The target is a STAS/SEC14 domain-containing protein from Chloroflexota, possibly just one domain of it. Its binding site is largely helical and rich in leucines and aromatic residues, with some polar and charged groups among them.

Target sequence: MTFPRIDSDDLTAYFDDEHYITYVVYRGVLTDQQTLRVYAWMGELLKAAIAAGLGLNDLYGSVYDFREVTNFKQYNLSTVMRESQKVNTKMNLSHVPVALLVQSPLQEELLRIALKLTPQDYRKKVVHSEQEALDFIEQWHHEHGD

The starting design is a three-helix minibinder of 64 residues: SDDDDDDLEEYSKKLIKKFIKMIEDYIKKNKNLSKEEVKQFREVIKDIKERGSIAPFIYIAIYN

This is the structural model for those sequences.
Amino acid sequence: MTFPRIDSDDLTAYFDDEHYITYVVYRGVLTDQQTLRVYAWMGELLKAAIAAGLGLNDLYGSVYDFREVTNFKQYNLSTVMRESQKVNTKMNLSHVPVALLVQSPLQEELLRIALKLTPQDYRKKVVHSEQEALDFIEQWHHEHGD
Amino acid sequence: SDDDDDDLEEYSKKLIKKFIKMIEDYIKKNKNLSKEEVKQFREVIKDIKERGSIAPFIYIAIYN
């Protein structure tokens, strides 16, 4: 396998190297340890992409799928923020559309509220199907001159 | 630096307070919410307060 992948009961993470889209699927109880595993995977993905002659500026989109999340537990935000900053200093994500795939109205409204806390909301959208996620990613690039 | 860990902890606490405030304001301002929807939002607030945590997908909305 050229690119790193996570396949476990509570987390799938992979890179579609044909369309240049990352996919992360969270399941069950959402924990900070799953999120830290995603950041470690992103770091390994960056290394593999560089070795393959790709820049992560070529990343076309990201899909985060929460539809199978049933609960969450104590989550150390400062620890996750620290690890996120390490990744974000290595990648410019300002051009990458992000689809946040949810199932319930509660998930949707919580994410819409959370999006008001970030200046990055312009590139992020809450969606309800895989097709809607892909449609958003395509529309975003059409509107932003790609 | 390594000494910035306390600043991140304080920032994270402020962010959690702000998120809770925004949920409370949403409940107050949206008169179309059913009793069940209000209960669900208040259970989220209770979980955040009791667990000392923020919903992880909120983090993804903010930082990725």

Every structure and binding outcome here is computed, and none comes from measurement. Each trial makes substitutions in the parent sequence, meaning the best binder so far.

## Trial 1: Y59V

Binder Tyr59, in helix 3, hydrogen-bonds to target Tyr39 and Ser84 and touches Thr35, Leu77 and Val80. How would you characterise the binding outcome of Y59V?

Prediction: Essentially unchanged binding, so the parent sequence stays. Valine loses both hydrogen bonds but rests against target Tyr75, Leu77 and Val80, suggesting that nonpolar contact can suffice here.

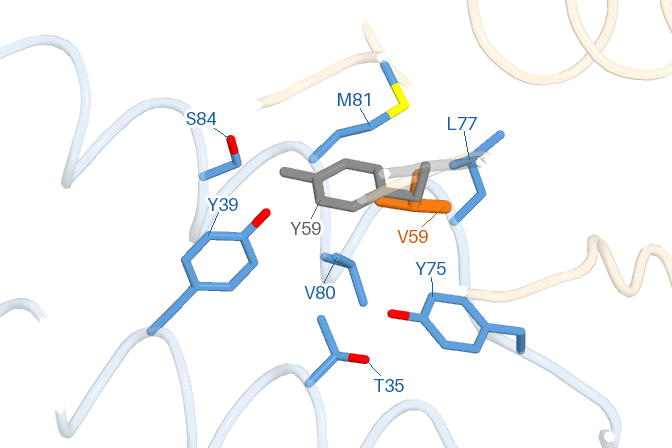
Y59V near target Tyr39, Leu77, Val80 and Ser84, with the old side chain gray, the new one orange and target residues blue. These views use one predicted model apiece and draw its polar contacts as dashes; the text follows the consensus of the predictions, so the two can differ.

## Trial 2: L15F

Binder Leu15, in helix 1, only grazes target Leu77 and Leu117. Can L15F be regarded as beneficial for engaging the target?

Prediction: No, it is inconsequential and is not kept. The ring settles against target Leu117 while binder Ile62 loses that contact, so one interaction may simply replace another.

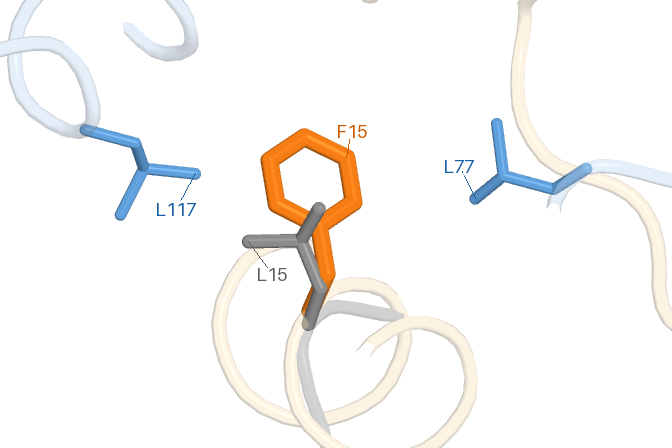
L15F beside target Leu77 and Leu117.

## Trial 3: M22Y, I23R, Q40R

In binder helix 1, Met22 touches target Ile113, Lys116 and Leu117, and Ile23 touches target Leu110. Gln40, in binder helix 2, meets target Leu106. Do M22Y, I23R and Q40R strengthen, weaken or preserve binding?

Prediction: They weaken it greatly, by this estimate, and are dropped. No reliable binding arrangement emerges. Two arginines may suit this leucine-rich surface poorly, though no substitution is tested alone.

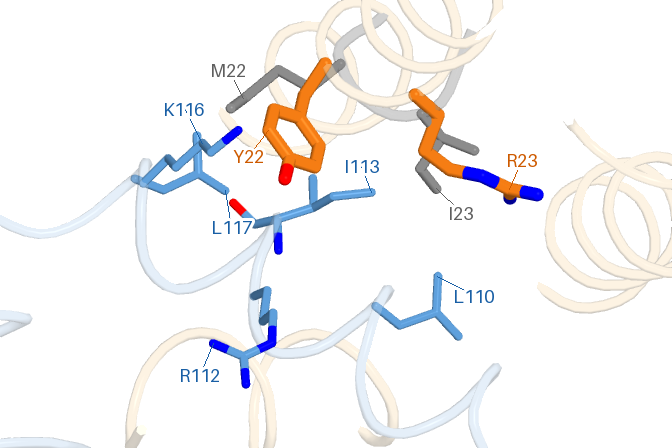
M22Y and I23R laid onto the parent's pose, near target Leu110, Ile113 and Leu117.

## Trial 4: F19I, F57W, A61W

Binder Phe19, in helix 1, lies against target Leu110, Ile113, Ala114 and Leu117. In binder helix 3, Phe57 contacts target Phe66, Leu110 and Leu111, while Ala61 touches target Ala114 and Leu115 and hydrogen-bonds through its backbone to Lys124. Is combining F19I, F57W and A61W deleterious to binding?

Prediction: Yes, deleterious, and the parent sequence stays. The binder cannot be placed with confidence, perhaps because two tryptophans crowd the helix 3 interface.

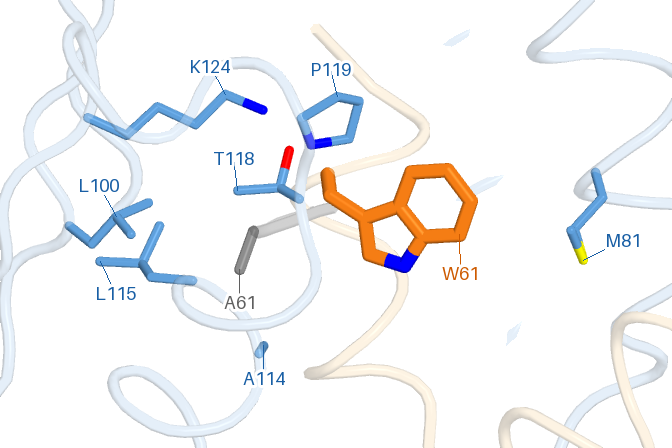
A61W among target Ala114, Leu115, Thr118 and Lys124.

## Trial 5: D5P, F57L, A61T

Binder Asp5, in helix 1, forms a salt bridge with target Arg82, while binder Phe57 and Ala61 touch the nonpolar surface around target Leu111 and Leu115. Do D5P, F57L and A61T reduce the binder's hold?

Prediction: No, the hold is about the same, and the parent sequence stays. The salt bridge disappears, binder Leu57 meets target Phe72, and binder Thr61 finds no stable partner. The salt bridge therefore seems dispensable.

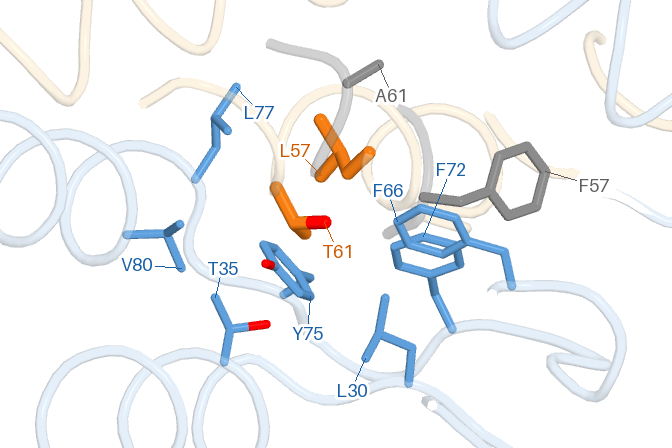
A61T and F57L, with the old binder laid onto the new pose, near target Phe66, Phe72 and Tyr75.

## Trial 6: F41I, R51F, I60W

In binder helix 2, Phe41 contacts target Leu106, Glu109 and Leu110, and Arg51 skims the target's Phe72 loop. Ile60, in binder helix 3, touches target Tyr64 and Phe66, with a backbone hydrogen bond to Lys124. What is the binding outcome of F41I, R51F and I60W?

Prediction: Severely impaired binding, so the set is discarded. The pose is uncertain. Losing the ring at binder position 41 or adding bulk at 60 could contribute.

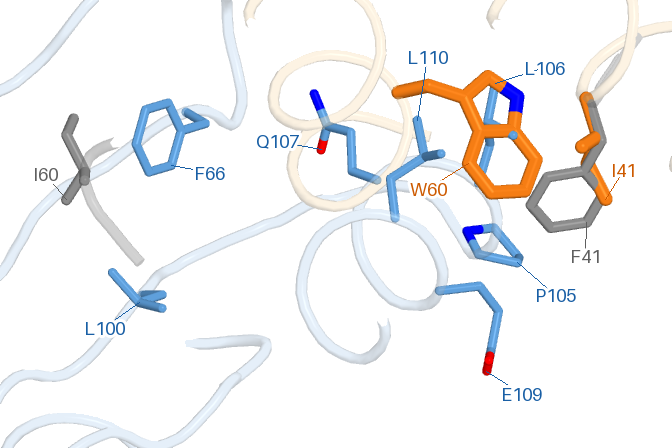
I60W and F41I laid onto the parent's pose, near target Phe66, Leu106 and Leu110.

## Trial 7: A61T

Binder Ala61 sits against target Ala114 and Leu115, its backbone bonded to Lys124. Is A61T beneficial on its own?

Prediction: No, it makes little difference and is not retained. Threonine touches target Leu100 and Thr118, while binder Tyr59 loses its hydrogen bonds. The gains and losses may roughly cancel.

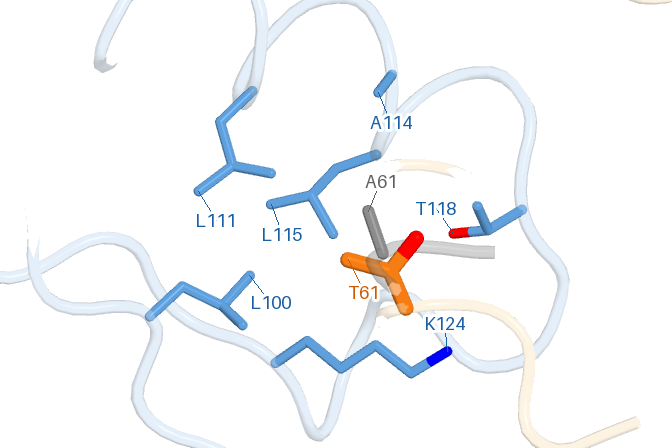
A61T near target Leu100, Leu115 and Thr118.

## Trial 8: I23V

Binder Ile23, in helix 1, leans on target Leu110. By your best estimate, does I23V strengthen, weaken or preserve binding?

Prediction: It strengthens binding, by this estimate, and joins the parent sequence. Valine contacts target Ile113 instead. A shorter side chain that remains nonpolar may fit more comfortably against this target helix.

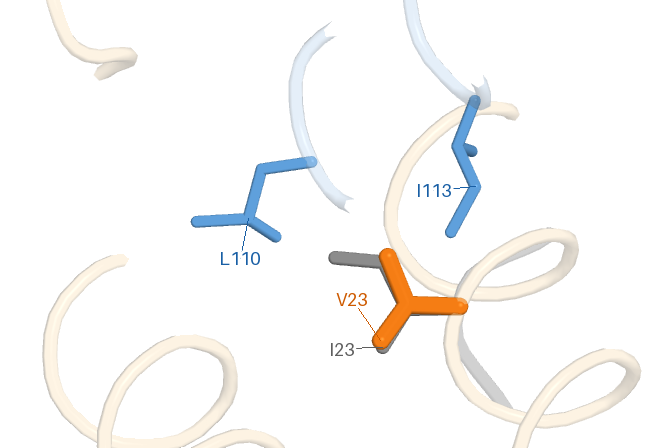
I23V beside target Leu110 and Ile113.

## Trial 9: L8Y, Y26H, I54V

In binder helix 1, Leu8 touches target Ser78, Met81 and Arg82, and Tyr26 hydrogen-bonds to target Glu109 and contacts Ile113. The binder's loop residue Ile54 meets target Leu77. Are L8Y, Y26H and I54V deleterious together?

Prediction: No, they are neutral, and the parent sequence stays. Binder Tyr8 keeps leucine's partners, His26 retains only target Ile113, and binder Val54 makes no lasting contact. The lost interactions may be minor, or offset by the larger ring at position 8.

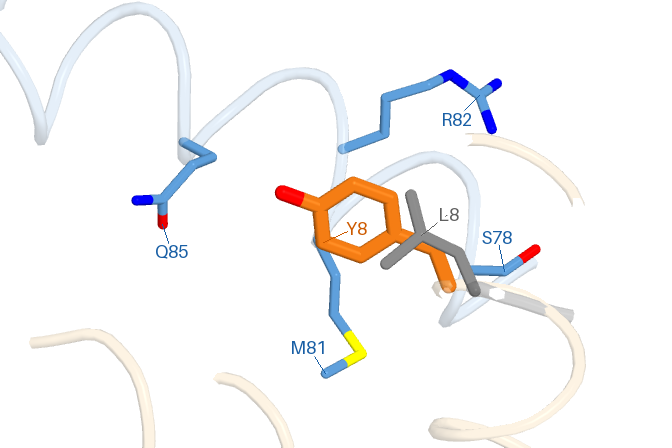
L8Y near target Ser78, Met81 and Arg82.

## Trial 10: F19M, Y26F, A61G

Binder Phe19 lies along the target helix from Leu110 to Leu117, binder Tyr26 bonds to target Glu109, and binder Ala61 sits near target Leu115. Do F19M, Y26F and A61G loosen the binder's hold?

Prediction: Yes, the hold is much reduced, and none is kept. No dependable pose is found. The set removes a ring, a hydroxyl and a helix-favoring methyl group, so both packing and helix stability may suffer.

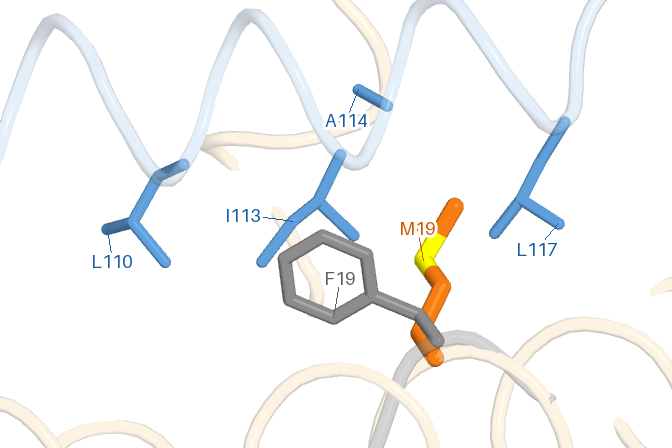
F19M beside target Leu110, Ile113, Ala114 and Leu117.

## Trial 11: M22K, F57I, Y59G

Binder Met22 touches target Ile113, Lys116 and Leu117, and binder Phe57 contacts target Leu30, Phe66, Leu110 and Leu111. Binder Tyr59 bonds to target Tyr39 and Ser84. How would you characterise binding after M22K, F57I and Y59G?

Prediction: Greatly impaired binding, so the parent sequence stays. Binder Lys22 still reaches target Ile113 and Leu117, and binder Ile57 meets target Phe66, Phe72 and Leu111, but the glycine makes hardly any contact. Likely costs include a charge beside nonpolar residues and the loss of packing that even valine supplies at position 59.

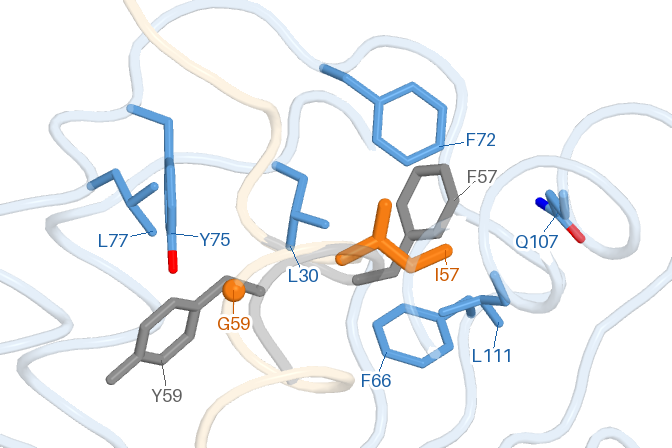
F57I and Y59G near target Phe66, Phe72, Tyr75 and Leu77.

## Trial 12: Y26E, Q40I, A55G

Binder Tyr26 contacts target Glu109 and Ile113, binder Gln40 meets target Leu106, and the binder's loop residue Ala55 touches target Phe72. Can Y26E, Q40I and A55G be regarded as beneficial?

Prediction: No, they are highly detrimental and are dropped. The new contacts cannot be assigned reliably. The glutamate may repel target Glu109, and glycine may make the loop too flexible.

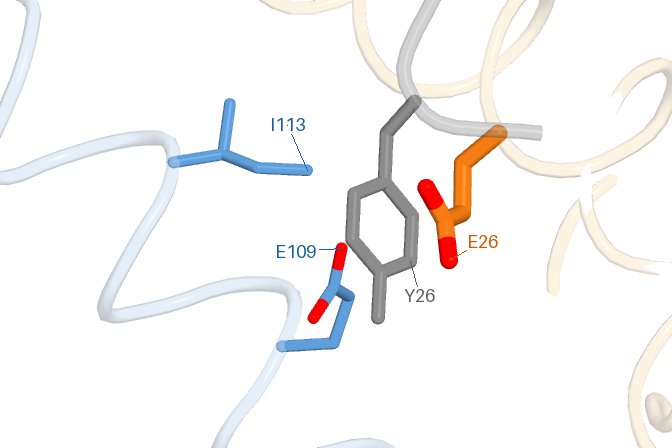
Y26E beside target Glu109 and Ile113.

## Trial 13: D2E, K29N, I60Q

Binder Asp2 and Lys29, in helix 1, have no consistent target partners, while binder Ile60 touches target Tyr64, Phe66 and Leu100. Would you expect D2E, K29N and I60Q to strengthen, weaken or preserve binding?

Prediction: They strengthen it, and all three enter the parent sequence. Binder Gln60 keeps those partners and adds a backbone hydrogen bond to target Lys124. Elsewhere, binder Ser53 gains a bond to the backbone of target Tyr75, and binder Asn64 loses one to target Arg123. I60Q is the likeliest contributor, since the other two still lack stable contacts, but it is not tested alone.

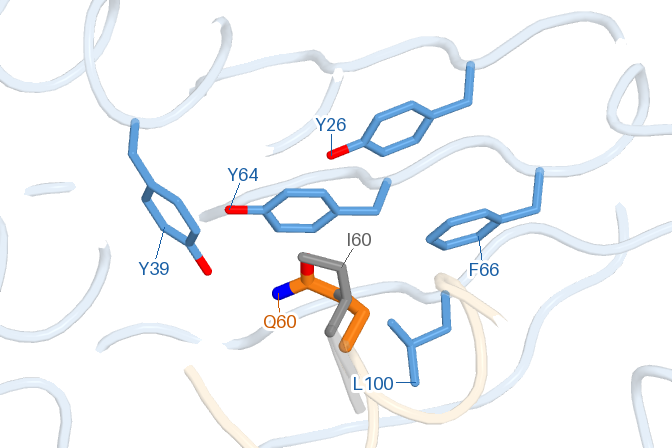
I60Q near target Tyr64, Phe66 and Leu100.

## Trial 14: A61S

Binder Ala61 now touches target Leu115 and bonds through its backbone to Lys124. Is A61S deleterious to binding?

Prediction: Yes, strongly deleterious, so alanine stays. Serine loses both interactions and only brushes target Lys124. Its hydroxyl may be poorly suited to this nonpolar spot. Threonine, tolerated in an earlier parent sequence, has a methyl group that might compensate.

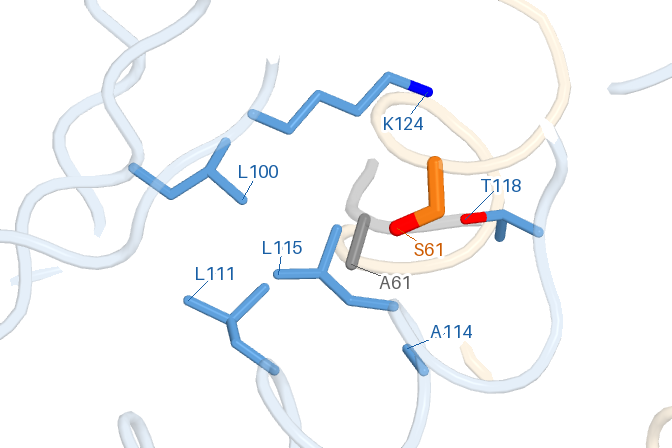
A61S near target Leu115 and Lys124.

## Trial 15: R51K, A55P, F57L

Binder Arg51 hydrogen-bonds to target Asn71 and the Phe72 backbone, and binder Ala55 also touches target Phe72. Binder Phe57 contacts target Phe66, Gln107, Leu110 and Leu111. Do R51K, A55P and F57L reduce the binder's hold?

Prediction: No, the hold becomes much firmer, and all three are carried forward. Binder Lys51 and Pro55 preserve the earlier contacts. Binder Leu57 trades target Leu110 for Val102, and binder Ile58 gains target Leu111. Proline may stiffen the loop while leucine lets helix 3 settle. The credit belongs to the set, especially as F57L also appears in the neutral trial 5.

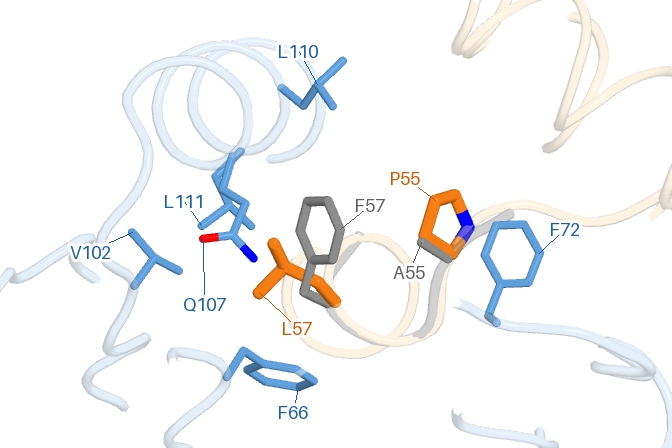
F57L and A55P near target Phe66, Phe72, Val102 and Leu111.

## Trial 16: Y11A, Q60P, A61L

Binder Tyr11, in helix 1, rests on target Met81. Binder Gln60 touches target Tyr64 and Phe66, binder Ala61 touches target Leu115, and both backbones bond to target Lys124. What is the binding outcome of Y11A, Q60P and A61L?

Prediction: Severely impaired binding, so the set is rejected. Binder Ala11 scarcely reaches target Met81. The proline meets target Thr35 and Phe66, the leucine meets target Tyr64, and both Lys124 bonds vanish. Proline and added bulk may distort the end of helix 3.

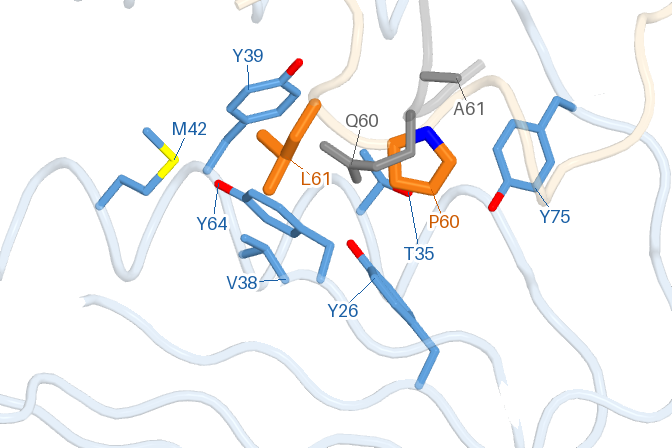
A61L and Q60P, with the old binder laid onto the new pose, near target Thr35, Tyr39 and Tyr64.

## Trial 17: L15V, Y26H, A61Q

Binder Leu15 grazes target Met81 and Leu117, binder Tyr26 bonds to target Glu109, and binder Ala61 contacts target Leu115 and Lys124. Are L15V, Y26H and A61Q beneficial for engaging the target?

Prediction: No, they are highly detrimental, and the parent sequence stays. The binder shifts, with its Val15, His26 and Gln61 touching target Leu77, Ile113 and Tyr64, respectively. Since Y26H is tolerated within trial 9, the long, polar glutamine is a plausible cause.

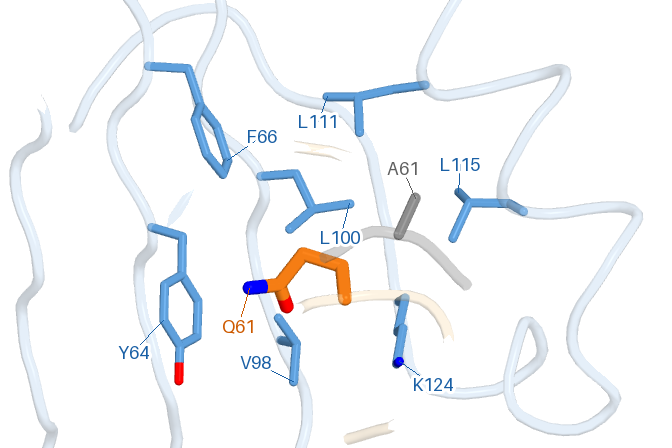
A61Q near target Tyr64, Leu115 and Lys124.

## What the predictions favor

The best design comes from trial 15 and is predicted to bind far better than the start. It carries D2E, I23V, K29N, R51K, A55P, F57L and I60Q.

Final sequence: SEDDDDDLEEYSKKLIKKFIKMVEDYIKNNKNLSKEEVKQFREVIKDIKEKGSIPPLIYQAIYN

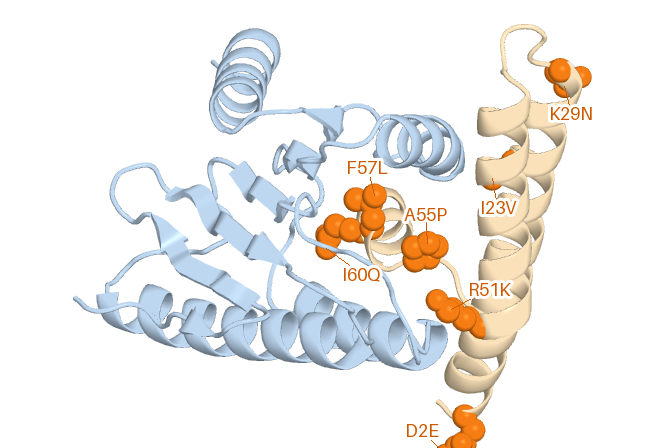
The final complex, with the target pale blue, the binder pale orange and side chains that differ from the start as orange spheres.

The predictions favor nonpolar cover for the target helix from Leu106 to Leu117, supplied by binder Phe19, Met22, Val23, Tyr26 and Phe41. Valine is preferred to isoleucine at position 23. Around target Phe66, Phe72 and Leu111, binder Lys51, Pro55 and Leu57 are favored as a group.

Binder helix 3 carries much of the remaining modelled interface. Position 59 accepts tyrosine or valine, and position 60 accommodates glutamine. Position 61 favors a small side chain with a methyl group, with alanine retained and threonine tolerated. The backbones of binder Gln60 and Ala61 both bond to target Lys124.

The clearest substitution to avoid is serine at 61. With less certainty, because they appear only in combinations, the predictions also disfavor large residues at 61, tryptophan or proline at 60, glycine at 55, 59 or 61, and new charges at 22, 23, 26 or 40.